The target is a bacterial ester cyclase.

Target sequence: MAGTLEIKELARKLYEDFWTEHDDAVADEIIAADFVDHHVPPEYPPGPEGLRRWAANTRGGFPDFKIKIHRIIAEAEWLACHIEFGGTHTGDFNGIAPTGQYAGAQAISIFRVSEGQFIESWEFADVPGFLEPLGMVLSPVDG

Starting nanobody, numbered sequentially along the chain: QVQLVESGGGLVQPGRSLRLSCAASGYVSDLALRAWYRQAPGKQRELVASIDGYGDADYADSVKGRFTISRDNGKNTVYLQMNSLKPEDTAVYYCNVDRKKYWGQGTQVTVSS

Predicted complex (target, then binder):
Amino acid sequence: MAGTLEIKELARKLYEDFWTEHDDAVADEIIAADFVDHHVPPEYPPGPEGLRRWAANTRGGFPDFKIKIHRIIAEAEWLACHIEFGGTHTGDFNGIAPTGQYAGAQAISIFRVSEGQFIESWEFADVPGFLEPLGMVLSPVDG
Amino acid sequence: QVQLVESGGGLVQPGRSLRLSCAASGYVSDLALRAWYRQAPGKQRELVASIDGYGDADYADSVKGRFTISRDNGKNTVYLQMNSLKPEDTAVYYCNVDRKKYWGQGTQVTVSS
């Protein structure tokens, strides 16, 4: 079982090297072939390819997208990461035309690790806070 | 440009202690990760200890309980207190800031009877 130092380094490789510095090859190192990301639509493939496609979609809308780590908590095979992410909305994002606005939000992600690789993840993000700068707000459902 | 200067290495007997210091010149964010790596002859450089911007420290299993990383933001300095040194701790120790971005020149620690 990897120690806390090694497990936390996996999170830093994910957020800093892969997400922020665009080192896409890192995904093959740190993501298991059967990795499941529970917050990503199921049509994305498992493993590193799913992660790369998800990142490409995000970067399409926000080419300067970055992720900042606030805290990493590790215990046994589990990580909990408090992160802050964002970028400038200069491309189309899920049908929203570029607004030129900075959008950012915080999230908590939970990971399970096995044999030095991420095998499973969940994420709980402030999606309304991310979308509000883009002109989107939550409204009550009528009816 | 950030420069990192390590000090405090040397030759010591097993069971003794050393304290390494690393002073940074130039701007480094208080939130950037500070770390110590070491490299023994013929081995790959390995992460020994890290301390994040919130003061949370982590250690390699081989040094837990014996080494302590700490930082002084006012002096822009990070420290490694190395107690109960073993011959296996012999290596060049490198200060690192912001993971792969800024590295010191290294300081030799030799633990020998």

All structures and binding effects described here are computed, and none has been measured experimentally.

Swapping in D58W is predicted to leave the nanobody a much weaker binder. In the starting design, binder D58 in CDR2 rests against target L5 and K8, both in a helix, and forms a salt bridge with K8. Tryptophan removes the negative charge and adds a bulky ring, either of which could be costly. The variant has no reliable pose, so its contacts are unknown.

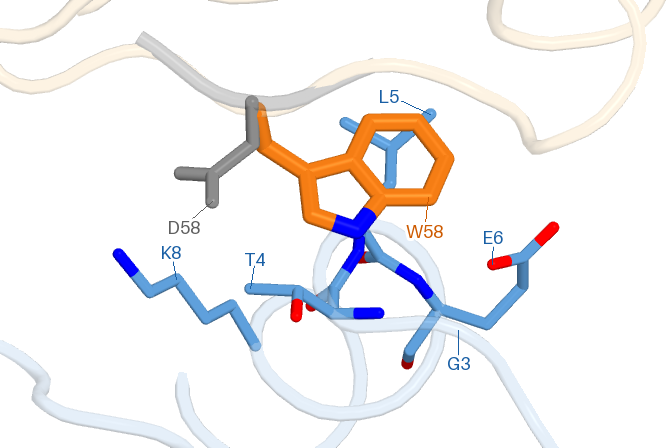
D58W overlaid on the earlier pose near target T4, L5 and K8, with the old side chain in gray, the new one in orange and target residues in blue. In every panel, a dashed line is a polar contact in that particular model; the discussion ignores those that don't recur across predictions.

The next trial, Y54N, registers a gain in predicted affinity. Binder Y54, also in CDR2, hydrogen-bonds to target H70 and lies against both H70 and R71 on a strand. Asparagine stays against R71 and bonds to the backbone of H70. A short amide may suit this strand better than a large ring does. Y54N is carried forward.

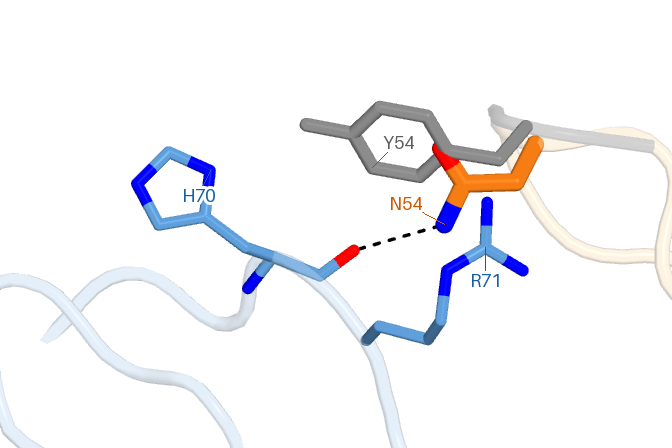
Y54N beside target H70 and R71.

With D58V, modelled binding is severely compromised. In the best design so far, binder D58 hydrogen-bonds to target T4 in addition to its contacts with L5 and K8. Valine is close to aspartate in size but can supply neither that bond nor the salt bridge, and the variant cannot be placed with confidence.

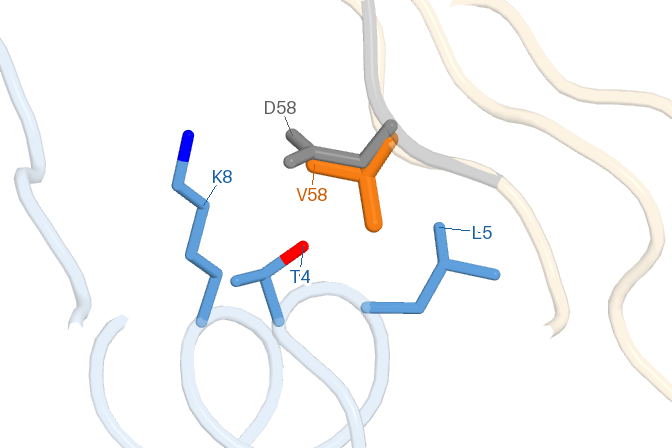
D58V overlaid on the earlier pose, with target T4, L5 and K8.

When R99K is introduced, predicted binding declines sharply. Binder R99 in CDR3 forms salt bridges with target E9, E16 and D17, lies against R12 and hydrogen-bonds to its backbone. Lysine keeps the charge, yet no dependable pose results. The broad guanidinium group of arginine can probably serve several partners in a way that a single amino group cannot.

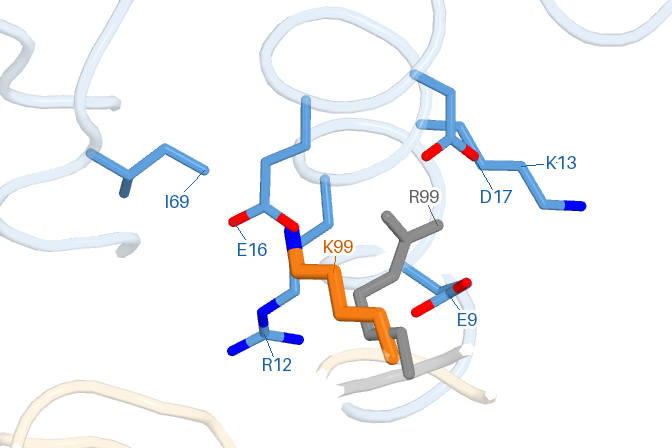
R99K overlaid on the earlier pose, with target residues including E9, R12, E16 and D17.

After D58S, the binder is expected to hold the target far more loosely than the best design so far does, and its placement is uncertain. Serine is small and could in principle hydrogen-bond to target T4, but it offers no charge to K8. Polarity alone appears insufficient here.

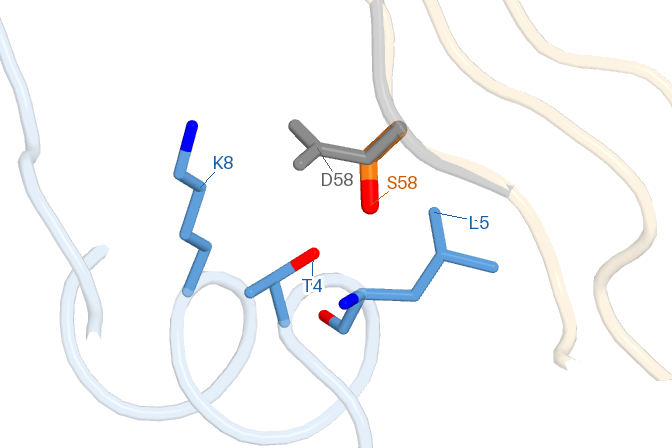
D58S overlaid on the earlier pose, with target T4, L5 and K8.

For K100Q, the prediction is a large impairment. Binder K100, next to R99 in CDR3, forms salt bridges with target D17 and D23 in the best design so far. Glutamine is long and polar but neutral, and the variant has no well-defined pose. This acidic patch seems to need a positive partner.

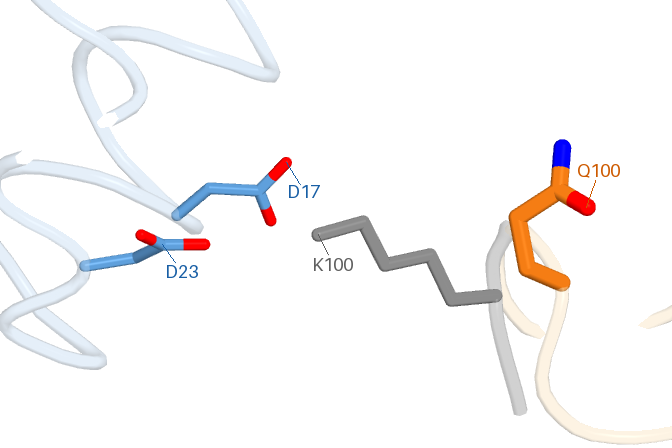
K100Q near target D17 and D23.

Swapping in L33I gives a much weaker binder in the prediction. Binder L33 in CDR1 sits against target R12, whose long side chain offers some nonpolar surface. Isoleucine is just as hydrophobic but branches closer to the backbone, which may alter the fit or the loop. With no trustworthy pose, the cause remains open.

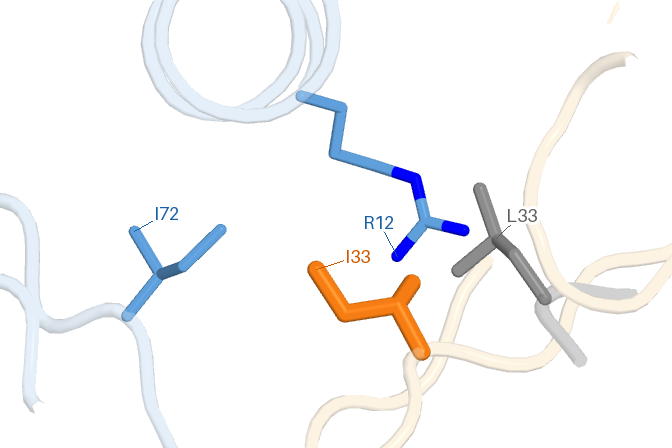
L33I near target R12 and I72.

L33F registers a steep drop in computed affinity. An aromatic ring can stack on arginine, but phenylalanine yields no credible pose in which to do so with target R12. Together with L33I, this suggests that the position depends on the shape of leucine as well as its hydrophobicity.

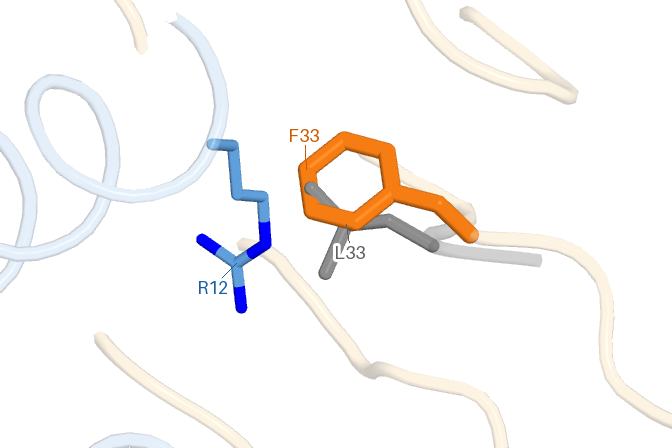
L33F near target R12.

With L31F/S50L/D52E/D58L, binding would probably be badly compromised. Binder L31 in CDR1 only grazes target K68, while S50 and D52 in CDR2 make marginal contact with L5 and R12, respectively. D58L removes the group that bonds to T4 and K8, which could be enough given the earlier swaps there. However, the variant has no reliable pose and the effects cannot be separated.

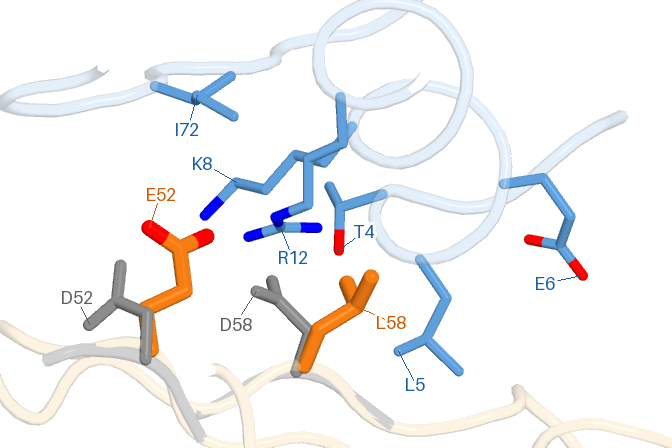
D58L and D52E overlaid on the earlier pose, with target residues including T4, L5, K8 and R12.

When D58N is introduced, modelled binding falls steeply and the pose becomes uncertain. Asparagine nearly matches aspartate in shape and can still form hydrogen bonds, but it is neutral. This is the clearest indication that position 58 depends on its negative charge, presumably for the salt bridge with target K8.

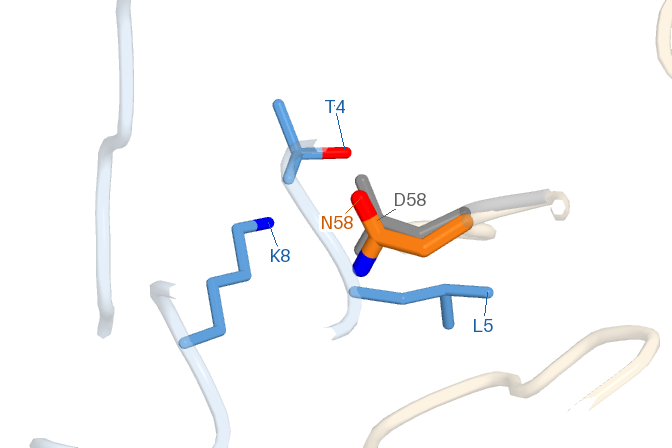
D58N overlaid on the earlier pose, with target T4, L5 and K8.

After N54E, the binder is predicted to hold on much less tightly than the best design so far. Glutamate might seem a good partner for target R71, but no convincing pose emerges. It is longer than asparagine and lacks the amide donor, so it may be unable to keep the bond to the H70 backbone. It also adds negative charge near binder D56, which already pairs with R71.

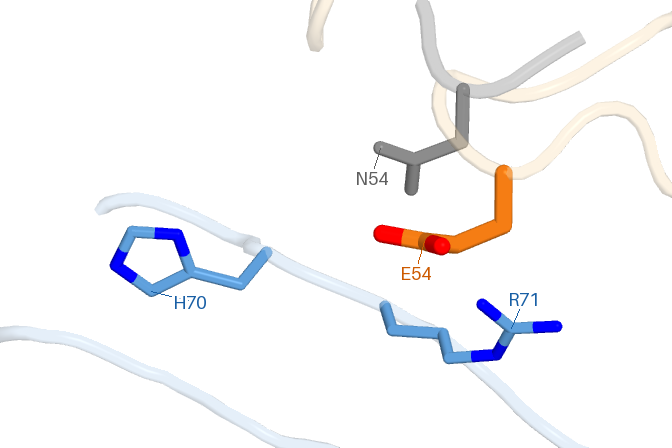
N54E near target H70 and R71.

For R99Y, a major impairment is computed, with no settled pose. Tyrosine could plausibly lie against target R12 and donate a hydrogen bond, but it cannot replace the salt bridges to E9, E16 and D17. As with lysine, reproducing only part of arginine's chemistry appears inadequate.

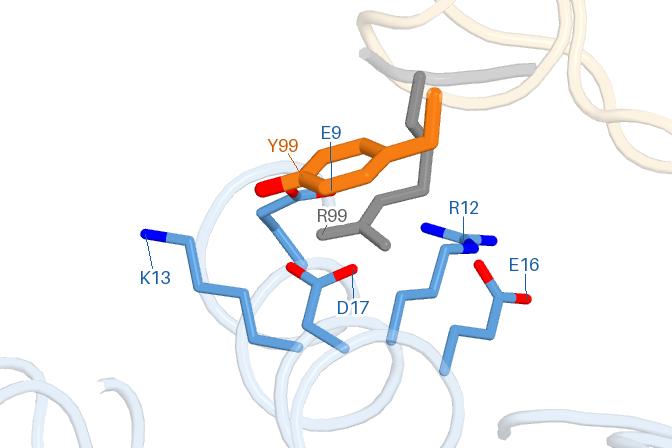
R99Y overlaid on the earlier pose, with target E9, R12, K13, E16 and D17.

Swapping in L31A/S50R/Y59W/R99P is expected to leave a far weaker binder. Binder L31 is at the fringe of target K68, and S50 and Y59 in CDR2 just brush L5. R99P removes the side chain that engages the acidic patch and also constrains the CDR3 backbone. It is a likely contributor, but the variant cannot be confidently placed and no single swap can be blamed.

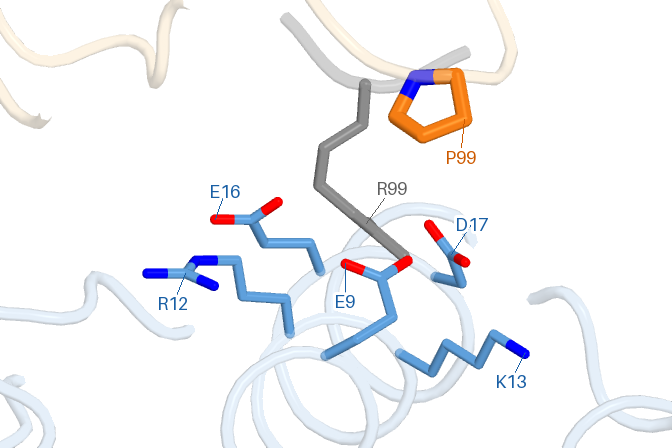
R99P overlaid on the earlier pose, with target E9, R12, K13, E16 and D17.

L31E registers a rise in predicted affinity. Binder L31 has only a glancing contact with target K68, and the glutamate makes no persistent contact with the target, so direct contacts do not explain the gain. A negative charge near K68, or a more polar surface on CDR1, may help. L31E is carried forward.

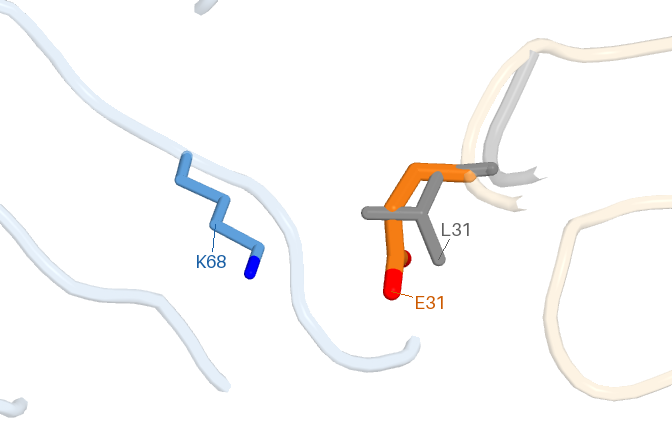
L31E near target K68.

With A32S/R34Y/G55D/Y59A, modelled binding improves. Binder positions 32 and 34 in CDR1 and 55 in CDR2 have no stable target contact before or after, and position 59 stays in slight contact with target L5. The differences appear elsewhere. Binder E31 now forms a salt bridge with target K68, framework K64 hydrogen-bonds to T4, and D58 gains a bond to the L5 backbone. D58 no longer packs closely against K8 but retains the salt bridge. The swaps seem to act indirectly, and this trial cannot divide the credit. All four are carried forward.

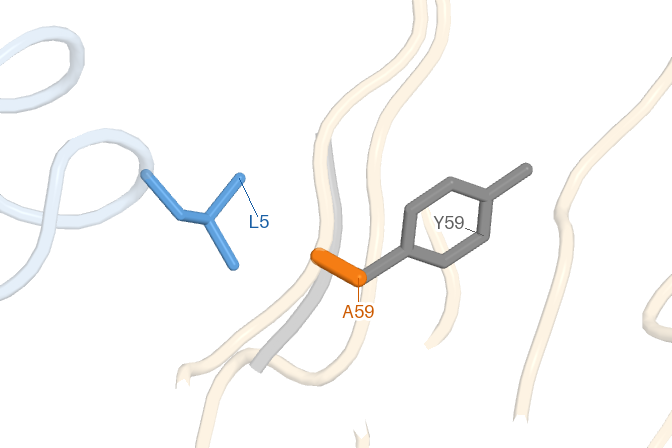
Y59A near target L5.

When A59Y restores the tyrosine, predicted binding declines. Either side chain only skims target L5, but with tyrosine the bonds from binder D58 to the L5 backbone and from K64 to T4 disappear, and D58 again lies against K8. This reversal isolates position 59 and indicates that alanine contributes to the preceding gain, perhaps by letting its neighbors settle against the start of the target helix. A59 is kept.

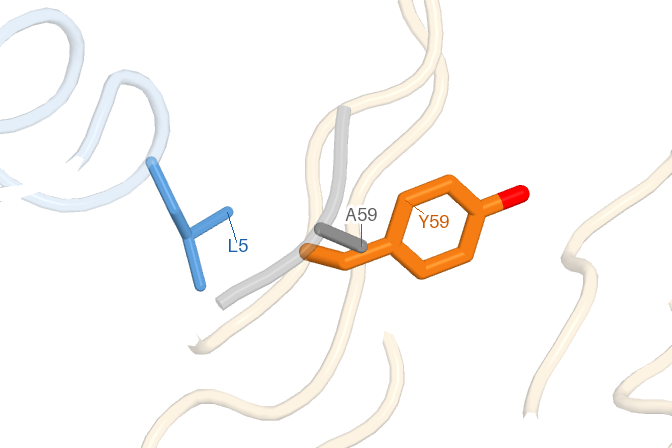
A59Y near target L5.

After N54Q/A59R/R99H/K100N, the binder is computed to hold the target much more loosely than the best design so far. The swaps lengthen the amide that bonds to the target H70 backbone, put a large side chain back near L5, and replace the CDR3 cations facing E9, E16 and D17 with largely neutral groups. Each could be harmful, but there is no dependable pose and their shares are unknown.

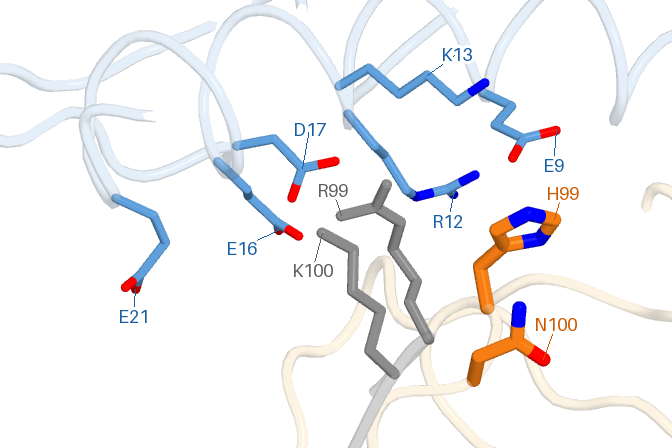
R99H and K100N with target residues including E9, R12, E16 and D17.

For D52G, the prediction is a large impairment. Binder D52 makes only slight contact with target R12, and glycine has no lasting contact, but the effects spread through CDR2 and beyond. Binder N54 loses its contact with target R71, D56 trades its salt bridge with R71 for one with K8, and K64 loses its bond to T4. D52 may therefore hold the loop in a shape that flexible glycine cannot maintain.

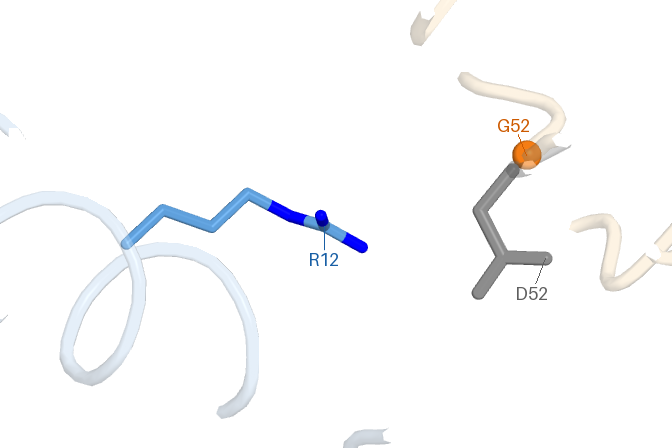
D52G near target R12.

The best design overall carries L31E/A32S/R34Y/Y54N/G55D/Y59A. It is predicted to bind far better than the starting nanobody, and its modelled interface is confident.

Final sequence: QVQLVESGGGLVQPGRSLRLSCAASGYVSDESLYAWYRQAPGKQRELVASIDGNDDADAADSVKGRFTISRDNGKNTVYLQMNSLKPEDTAVYYCNVDRKKYWGQGTQVTVSS

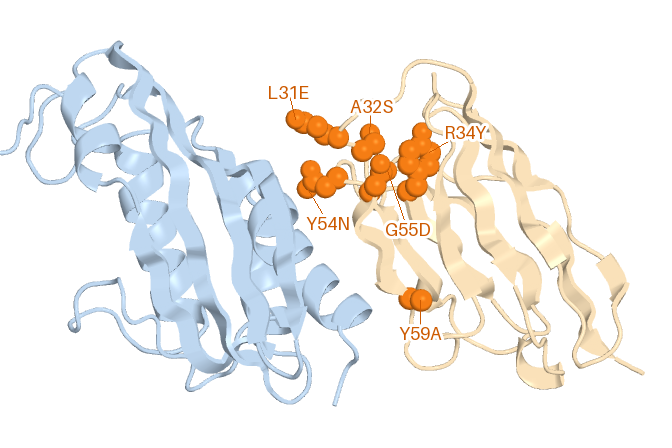
The final complex, with the target in pale blue, the binder in pale orange and side chains that differ from the start as orange spheres.

The predictions favor a binder that matches the charges along the target's helical face. Arginine at binder position 99 pairs with target E9, E16 and D17, and lysine at 100 adds a salt bridge to D17. Aspartate at 58 pairs with target K8 and hydrogen-bonds to T4 and the L5 backbone. Nonpolar contact comes from binder L33 against target R12 and framework L47 against L5.

On the target's strand residues, the predictions favor a short amide at binder position 54 for the H70 backbone, with D56 pairing with R71 and E31 with K68. Positions with little direct contact also matter: aspartate at 52 appears to support CDR2, and alanine at 59 is preferred to tyrosine, apparently allowing binder D58 and K64 to bond near the start of the helix.

The changes to avoid, according to the predictions, are loss of charge at 58, 99 or 100, glutamate at 54 and glycine at 52. Chemical similarity offers little protection at this interface, since D58N, R99K and L33I each carry a large predicted cost.